The target is C.ClaIP, from Bacillales.

Target sequence: MIIRSMKNDNDVILTQEIKRIEFQKAFGKNIKRLRQQQELTQDRLGYLAELDRSYIGGIERGERNVCLSNIKRIADALKVSVNDLFNFKEATTYEELCTND

Starting antibody Fv, with heavy-chain (HC) and light-chain (LC) residues numbered sequentially along each chain: VH: QVQLQESGPGLVKPSETLSLTCTVSGGSISSSSNSWGWIRQPPGKGLEWIGSIFSSGSTSYNPSLKSRVTISVDTSKNQFSLKMNSMTAADTAVYYCARVIFALRSGRGGTIVATVPYWGQGTLVTVSS VL: QSALTQPPSVSGAPGQRVAISCTGSSASSAMRSSVHWYQQLPRTAPKLLIYGDNKRKSGVPDRFSGSQSGTSASLVITGLQPEDEADYFCQSWDTSLSEAVFGTGTKVTVL

Modelled complex:
């Protein structure tokens, strides 16, 4: 049985933001997996996609909201379909807070 | 490691606006996985949440302060700020900026969890005539 | 006003065990979320000790432990040391208010 909590409007907005962040993390994790399977460095993937290495790094860490055109560039650079970039399960798990740098 | 430093005036006259800035170093404020917050502590008293902002610009404010508070981000300076209008003596406190991490506790629709792993040193703001 | 109540103070001799409670009111939704604990040494900022009810942040000695049961959370310090003398705050998220809420604070005194 699924019971919806009685949240105010601010909690709904925050929940949506958190879900967006978790989706970006899952997407970035899958990009990293696909890149590593092809033995590409972040620098090499960036070159192929015409994106900076730092931008690729940010995507893989879930720190960037990637626009559709850049998603397509990454798929083409990896020689996979856009669908393959989204072949992951969304995470709703709490992330560990106390890892060292 | 992320480091946070508050700056702004230590003295504010009653009815005027407090303006504080937090400078973030050792990490990017633009990261979509982070939220940035303000918390205050009146002398000898407990901690009070003021609010937070995501890099997207989305904010969450303490309902009792919401009408007087604005939090904003300047990504070009790697800073976020607090403005609080209509200051009174009751607003005298140490003001902390902080990194806030939001997550959902397990299950669909999950419960919001907010954790504050990194705090600035704090700056005392006194409201006095 | 705080939705999370803590005893104002607790004390113990070095080597002893102290426990700090953090209790939500029956009307509060703060205990539906995870509880975190912060240590505040004199004239310093709070420092995260325990997050997610029972997980220690890196560098925190294992004599600190946390737990949560429905309506209440607890921080336990075993083998009390003089440097543990500080203020301790619990913190959670209140779903109905949509804000982080901090406990009233507990001063730990080492005798």
């Amino acid at each position: 049985m699924i019971i919806r909590s009685m949240k105010n409007d601010n909690d709904v907005i925050l929940t949506q933001e958190i879900k967006r962040i978790e989706f970006q993390k899952a997407f970035g994790k899958n990009i990293k997996r696909l890149r590593q399977q092809q033995e590409l460095t972040q620098d090499r993937l960036g070159y192929l996609a015409e994106l900076d290495r730092s931008y690729i790094g940010g995507i893989e860490r879930g720190e960037r909201n990637v626009c559709l055109s850049n998603i397509k560039r990454i798929a083409d650079a990896l020689k996979v379909s856009v669908n393959d970039l989204f072949n992951f399960k969304e995470a709703t798990t709490y992330e560990e807070l106390c890892t060292n740098d | 490691q992320v480091q946070l430093q508050e700056s702004g005036p230590g003295l504010v006259k009653p009815s005027e606006t407090l303006s504080l800035t937090c400078t973030v170093s050792g990490g990017s404020i633009s990261s979509s996985s982070n939220s940035w917050g303000w918390i205050r502590q009146p002398p000898g008293k407990g901690l009070e949440w003021i609010g937070s902002i995501f890099s997207s610009g989305s904010t969450s404010y303490n309902p009792s302060l919401k009408s007087r508070v604005t939090i904003s981000v300047d990504t070009s300076k790697n800073q976020f700020s607090l403005k609080m209008n209509s200051m009174t003596a009751a607003d005298t406190a140490v003001y902390y900026c902080a990194r806030v991490i939001f997550a959902l506790r397990s299950g669909r629709g999950g419960t919001i969890v907010a954790t504050v792993p990194y705090w600035g040193q704090g700056t005392l703001v006194t409201v006095s005539s | 006003q705080s939705a999370l109540t803590q005893p104002p103070s607790v004390s113990g001799a070095p080597g002893q065990r102290v426990a700090i409670s953090c209790t939500g009111s029956s009307a509060s939704s703060a205990m539906r979320s995870s509880v975190h604990w912060y240590q505040q040494l004199p004239r310093t900022a709070p420092k995260l000790l325990i997050y997610g009810d029972n997980k220690r942040k890196s560098g925190v000695p294992d004599r600190f432990s946390g737990s949560q049961s429905g309506t209440s959370a607890s921080l336990v310090i075993t083998g009390l040391q003089p440097e543990d003398e500080a203020d301790y705050f619990c913190q959670s998220w209140d779903t109905s208010l949509s804000e982080a809420v901090f406990g009233t604070g507990t001063k730990v005194t080492v005798l």

All structures and outcomes described here are computational predictions, and none has been tested experimentally.

The first variant, HC S33Y + F54N + S56D, underperforms the starting design by a wide margin in silico. It cannot be placed reliably on the target, so its contacts are unknown. In the starting design, HC S33 only grazes the target, while in CDR-H2, HC F54 lies against target L14, E17 and I21 and HC S56 hydrogen bonds to target E17. Removing the aromatic ring and putting a carboxylate beside that glutamate are both plausible liabilities. The starting sequence remains the working design.

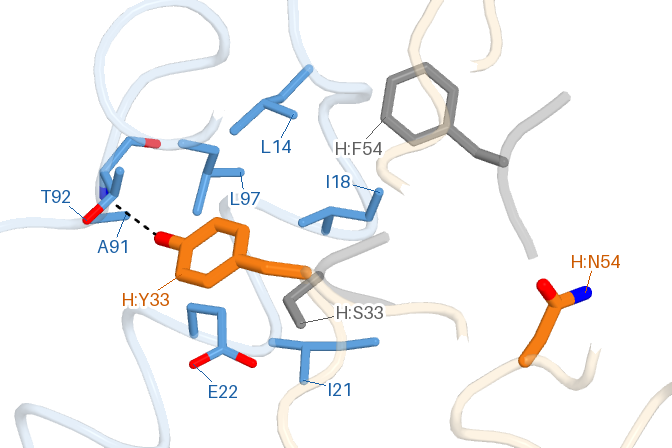
HC S33Y and F54N are shown with target L14, I18 and I21, with old side chains in gray, new ones in orange and target residues in blue. Only one of the repeated predictions is pictured each time, with dashes for its possible hydrogen bonds; some don't hold up in repeat predictions, and the text doesn't count them.

With HC S31N + S32M + Y118I, predicted affinity rises. In CDR-H1, HC N31 contacts target E63 as the serine did. HC M32 replaces a glancing contact with backbone hydrogen bonds to target R20 and E63, and HC 118 stays clear of the target. The pose shifts, bringing HC T115 against target C98 and costing the hydrogen bonds from LC W93 to target D11 and LC S96 to target N8. Because the new bonds use the binder's main chain, the gain may reflect loop placement more than methionine chemistry. All three changes enter the working design.

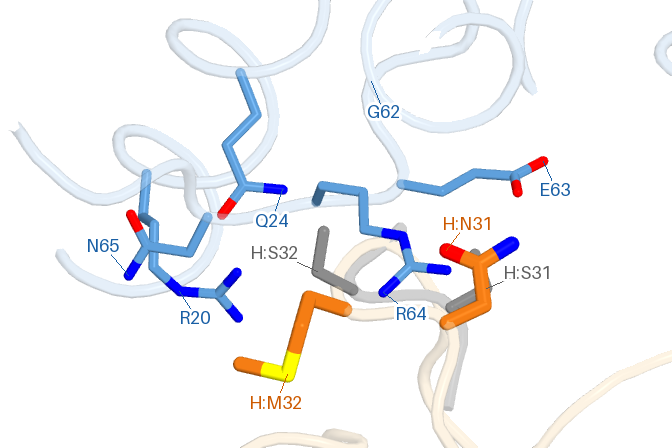
HC S32M and S31N are shown with target R20, Q24, E63 and R64.

HC S33P + L104I + LC Y51F underperforms the working design in silico. HC P33 settles against target I21, HC I104 in CDR-H3 adds target T15 to the leucine's contacts with I18 and K19, and framework residue LC F51 keeps target Y94, E95 and C98 but loses T99. The backbone hydrogen bonds of HC M32 disappear, perhaps because the adjacent proline constrains the loop. The variant is dropped.

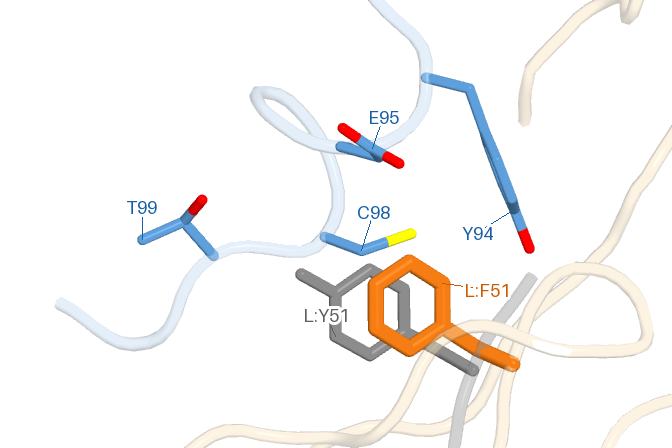
LC Y51F is shown with target Y94, E95, C98 and T99.

Predicted affinity holds about steady with HC I101L + L104G + LC G52E. HC L101 meets target L97 as the isoleucine did, whereas HC G104 gives up most of the leucine's contact with target I18 and K19. LC E52 gains contact with target Y94 but brings negative charge close to target E95. Either these effects offset one another or the HC L104 side chain contributes little. The working design is unchanged.

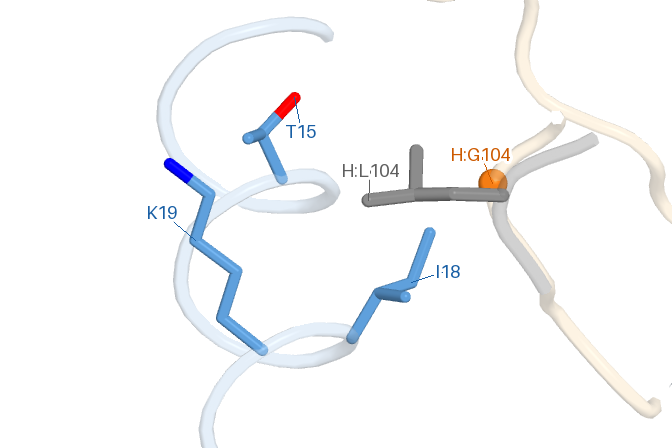
HC L104G is shown with target T15, I18 and K19.

LC S98G, in CDR-L3, outperforms the working design in silico. The serine's hydrogen bond to target D11 is lost, the backbone bond to target N10 persists, and LC T95 gains a backbone bond to target N8. Glycine's flexibility may let the loop fit better against the start of the target helix. This single change accounts for the gain and is retained.

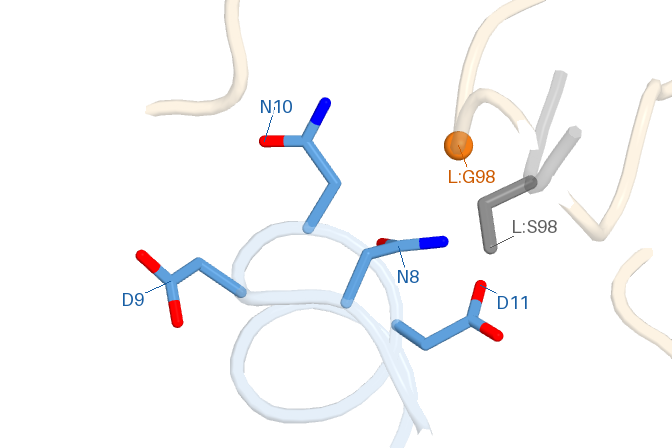
LC S98G is shown with target N8, D9, N10 and D11.

For HC S33R + N34R + I101S, predicted affinity rises. HC S33 only brushed the target, but the arginine extends along target I21, K25, G62 and E63, hydrogen bonds to the R61 backbone and forms a salt bridge with E96, at the price of lying near the positive K25. HC 34, previously uninvolved, now forms salt bridges with target E96 and D101. HC S101 keeps the contact with target L97 and adds a hydrogen bond to the E96 backbone. Elsewhere, HC Q1 and V2 engage target N100, while HC R99 loses its salt bridge to target D101. Charge complementarity with the acidic C-terminal segment is a likely explanation, although no change is tested alone. All three are carried forward.

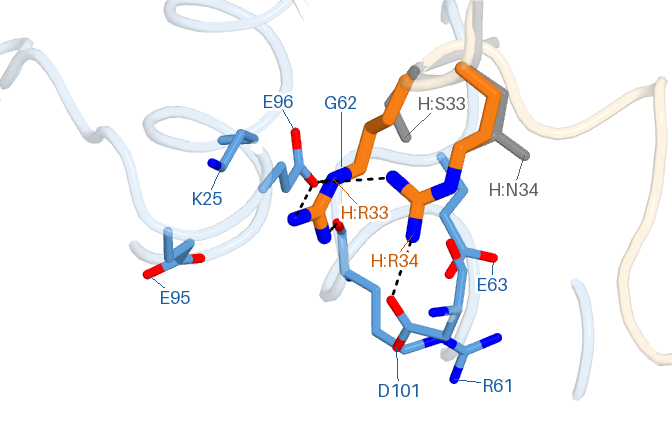
HC S33R and N34R are shown with target K25, R61, E63, E96 and D101.

HC S106A leaves predicted affinity essentially unchanged. This CDR-H3 position loses its backbone hydrogen bond to target Y94 and keeps only a faint contact, suggesting that the bond is dispensable. The working design keeps the serine.

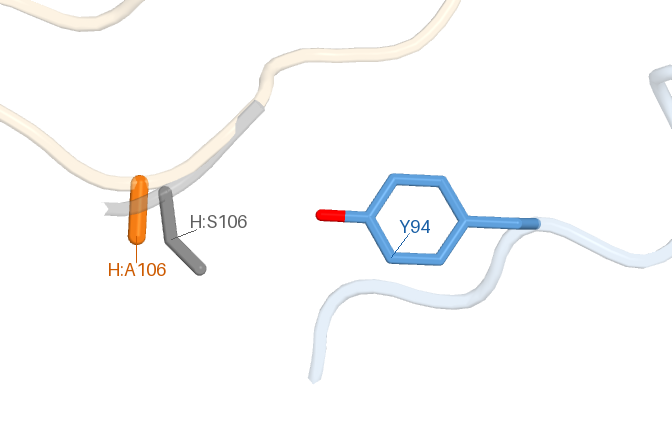
HC S106A is shown with target Y94.

Predicted affinity falls with HC N31S + F102L + S106R. HC S31 still contacts target E63, and HC R106 preserves the backbone bond to target Y94. HC L102 meets target L14 and I18 as the phenylalanine did and adds a backbone bond to target T93. Although these local contacts survive, HC R33 pulls away from target I21 and K25. That loss, or the smaller hydrophobic surface at HC 102, could explain the decline. None of the changes is kept.

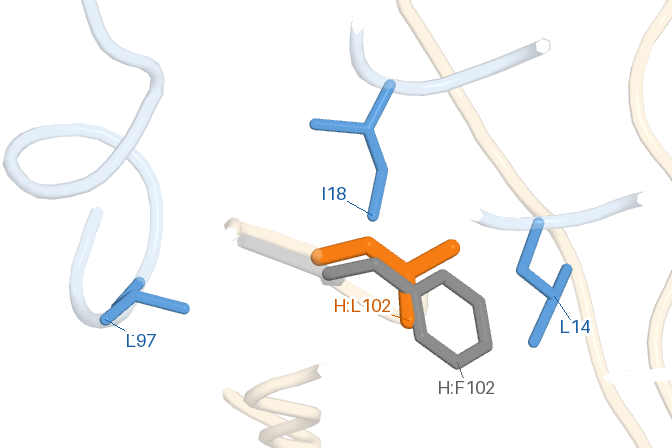
HC F102L is shown with target L14, I18 and L97.

In silico, HC S58G + S60K + R99H underperforms the working design severely. In CDR-H2, HC G58 forfeits the serine's hydrogen bond to target E17, and HC K60 trades a hydrogen bond to target N10 for a salt bridge with D11. HC H99 no longer holds the target, whereas the arginine hydrogen bonded to target E96, T99 and D101. HC Q1 and V2 also release the target's tail. The new salt bridge apparently cannot offset these losses, and the variant is discarded.

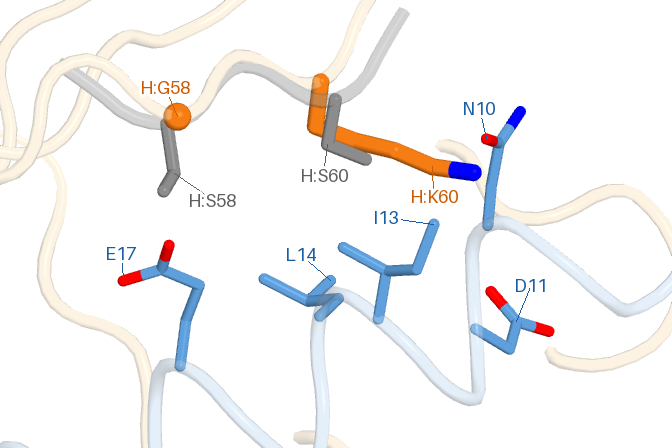
HC S60K and S58G are shown with target N10, D11, L14 and E17.

HC S58Y + Y61N + F102M produces a large fall in predicted affinity. HC Y58 lies against target N10, I13 and L14 and hydrogen bonds to N10, but abandons E17. HC N61 loses the tyrosine's backbone bond to target N10. HC M102 keeps target I18 and gains a backbone bond to T93 while losing L14. The bonds from HC M32 to target R20 and LC T95 to target N8 also vanish. Both replacements of HC S58 lose the target E17 bond and fare badly, which suggests that it matters, though neither is made alone. The working design stands.

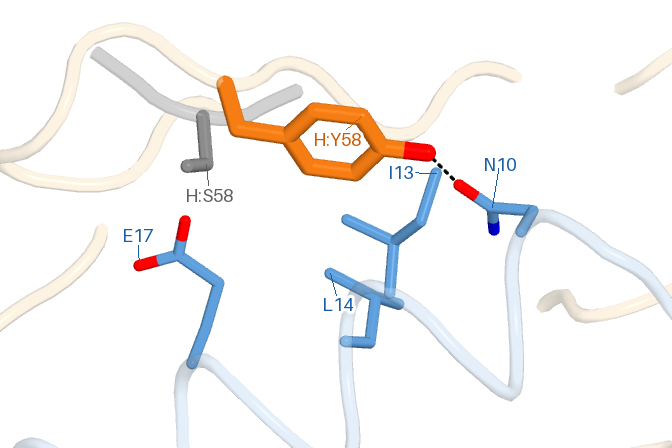
HC S58Y is shown with target N10, I13, L14 and E17.

With HC M32K + L104F + I112L, predicted affinity falls steeply. HC K32 loses the backbone bonds to target R20 and E63, and the neighboring HC R33 loses target G62, E63 and its salt bridge with E96. HC F104 retains target T15 and I18 but not K19 or the backbone bond to Y94. HC L112 contacts target D11 and L14 much as the isoleucine did. Displacement of CDR-H1 seems the likeliest cause, and the changes are set aside.

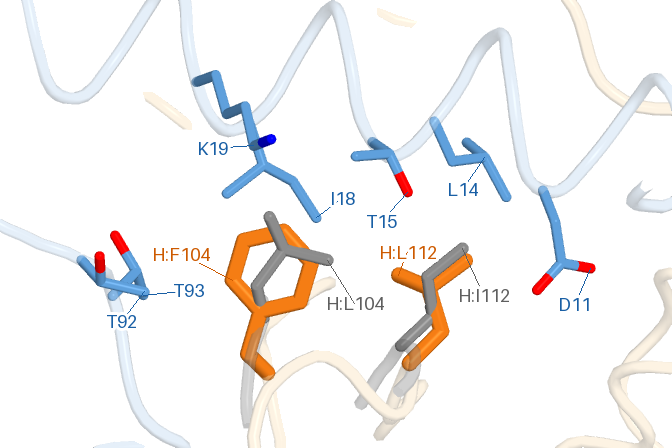
HC L104F and I112L are shown with target D11, L14, T15, I18 and K19.

HC N31K + LC Y51W underperforms by a large margin in silico. LC W51 adds target Y94 to the tyrosine's contacts with L97 and C98. HC K31, despite its complementary charge, scarcely reaches target E63, which the asparagine contacted, and HC M32 again loses its backbone bonds. Positive charge in CDR-H1 thus appears useful only where it can pair with an acid without disturbing the loop. Neither change is adopted.

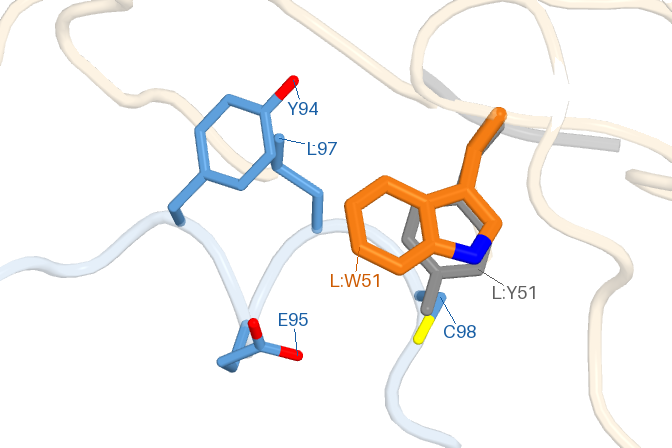
LC Y51W is shown with target Y94, E95, L97 and C98.

HC S30D performs on a par with the working design in silico. Serine and aspartate both merely skim target E63, consistent with a peripheral CDR-H1 position. The serine stays.

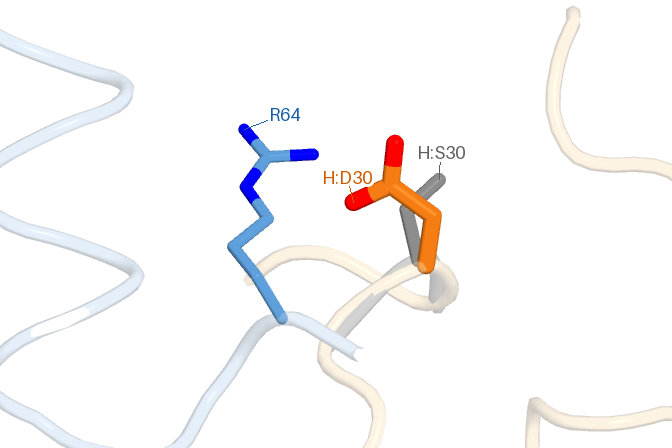
HC S30D is shown with target R64.

Predicted affinity falls for HC L104Y + T115M. HC Y104 contacts target I18 and Y94 but loses T15, K19 and the backbone bond to Y94. HC M115 reaches target T99 but cannot make the threonine's hydrogen bond to the target L97 backbone. The HC R33 salt bridge with target E96 and the contacts of HC Q1 and V2 with target N100 are also lost, suggesting that the larger side chains unseat the target's C-terminal segment. The variant is not taken forward.

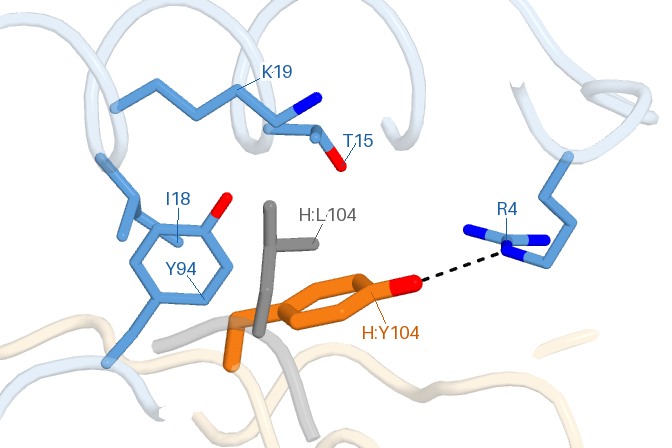
HC L104Y is shown with target T15, I18, K19 and Y94.

HC S60V + LC R32S outperforms the working design in silico. HC V60 exchanges the serine's hydrogen bond to target N10 for close contact with N10 and I13, while keeping L14. A small branched side chain plausibly suits this hydrophobic face of the helix. LC 32 has no lasting contact with the target before or after, although an indirect contribution cannot be excluded. Both changes are retained.

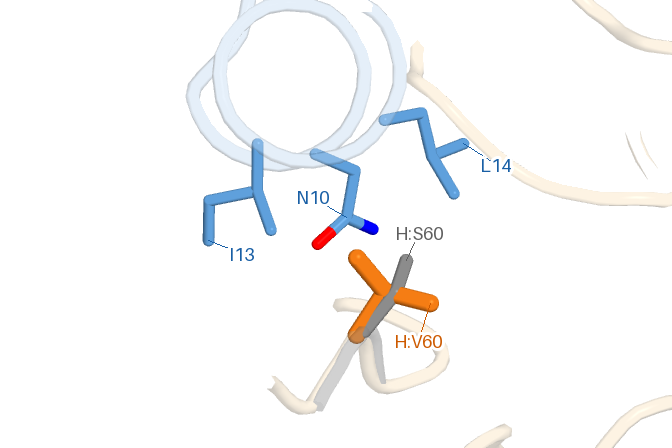
HC S60V is shown with target N10, I13 and L14.

This last variant is the best overall and far outperforms the starting design in silico, with a confidently modelled interface. It carries HC S31N + S32M + S33R + N34R + S60V + I101S + Y118I and LC R32S + S98G.

Final sequence: VH: QVQLQESGPGLVKPSETLSLTCTVSGGSISNMRRSWGWIRQPPGKGLEWIGSIFSSGSTVYNPSLKSRVTISVDTSKNQFSLKMNSMTAADTAVYYCARVSFALRSGRGGTIVATVPIWGQGTLVTVSS VL: QSALTQPPSVSGAPGQRVAISCTGSSASSAMSSSVHWYQQLPRTAPKLLIYGDNKRKSGVPDRFSGSQSGTSASLVITGLQPEDEADYFCQSWDTSLGEAVFGTGTKVTVL

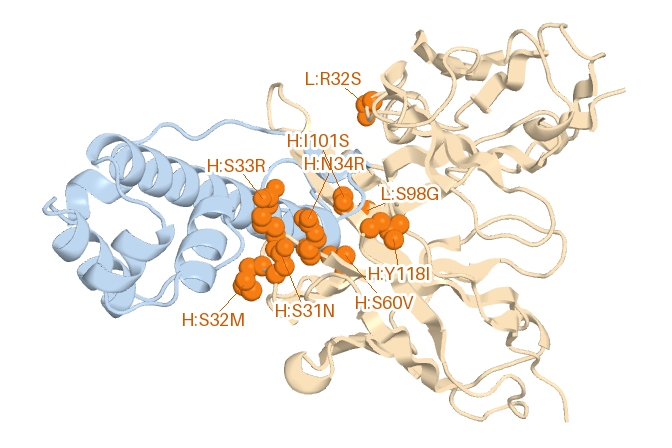
The final complex is shown with the target in pale blue, the binder in pale orange and side chains that differ from the start as orange spheres.

Against this target, the predictions favor a binder that joins a hydrophobic helix face to an acidic tail. Target I13, L14, I18 and I21 are best covered by nonpolar side chains, here HC F54, V60, F102 and I112, with small hydroxyl donors at HC 56 and 58 for target E17. At the start of that helix, glycine is preferred to serine at LC 98. Target E95, E96 and D101 favor the arginines at HC 33, 34 and 99, supported by HC S101 and T115, which hydrogen bond to the tail's backbone. Between these regions, HC N31 and M32 accompany a CDR-H1 placement that bonds its main chain to target R20 and E63.

The predictions disfavor variants with lysine at HC 31 or 32, proline at HC 33, an aromatic residue at HC 104, or replacements of HC F54, S56, S58, R99 or F102, although each of these is tested only alongside other changes. Small substitutions at HC 30 and 106 make little difference.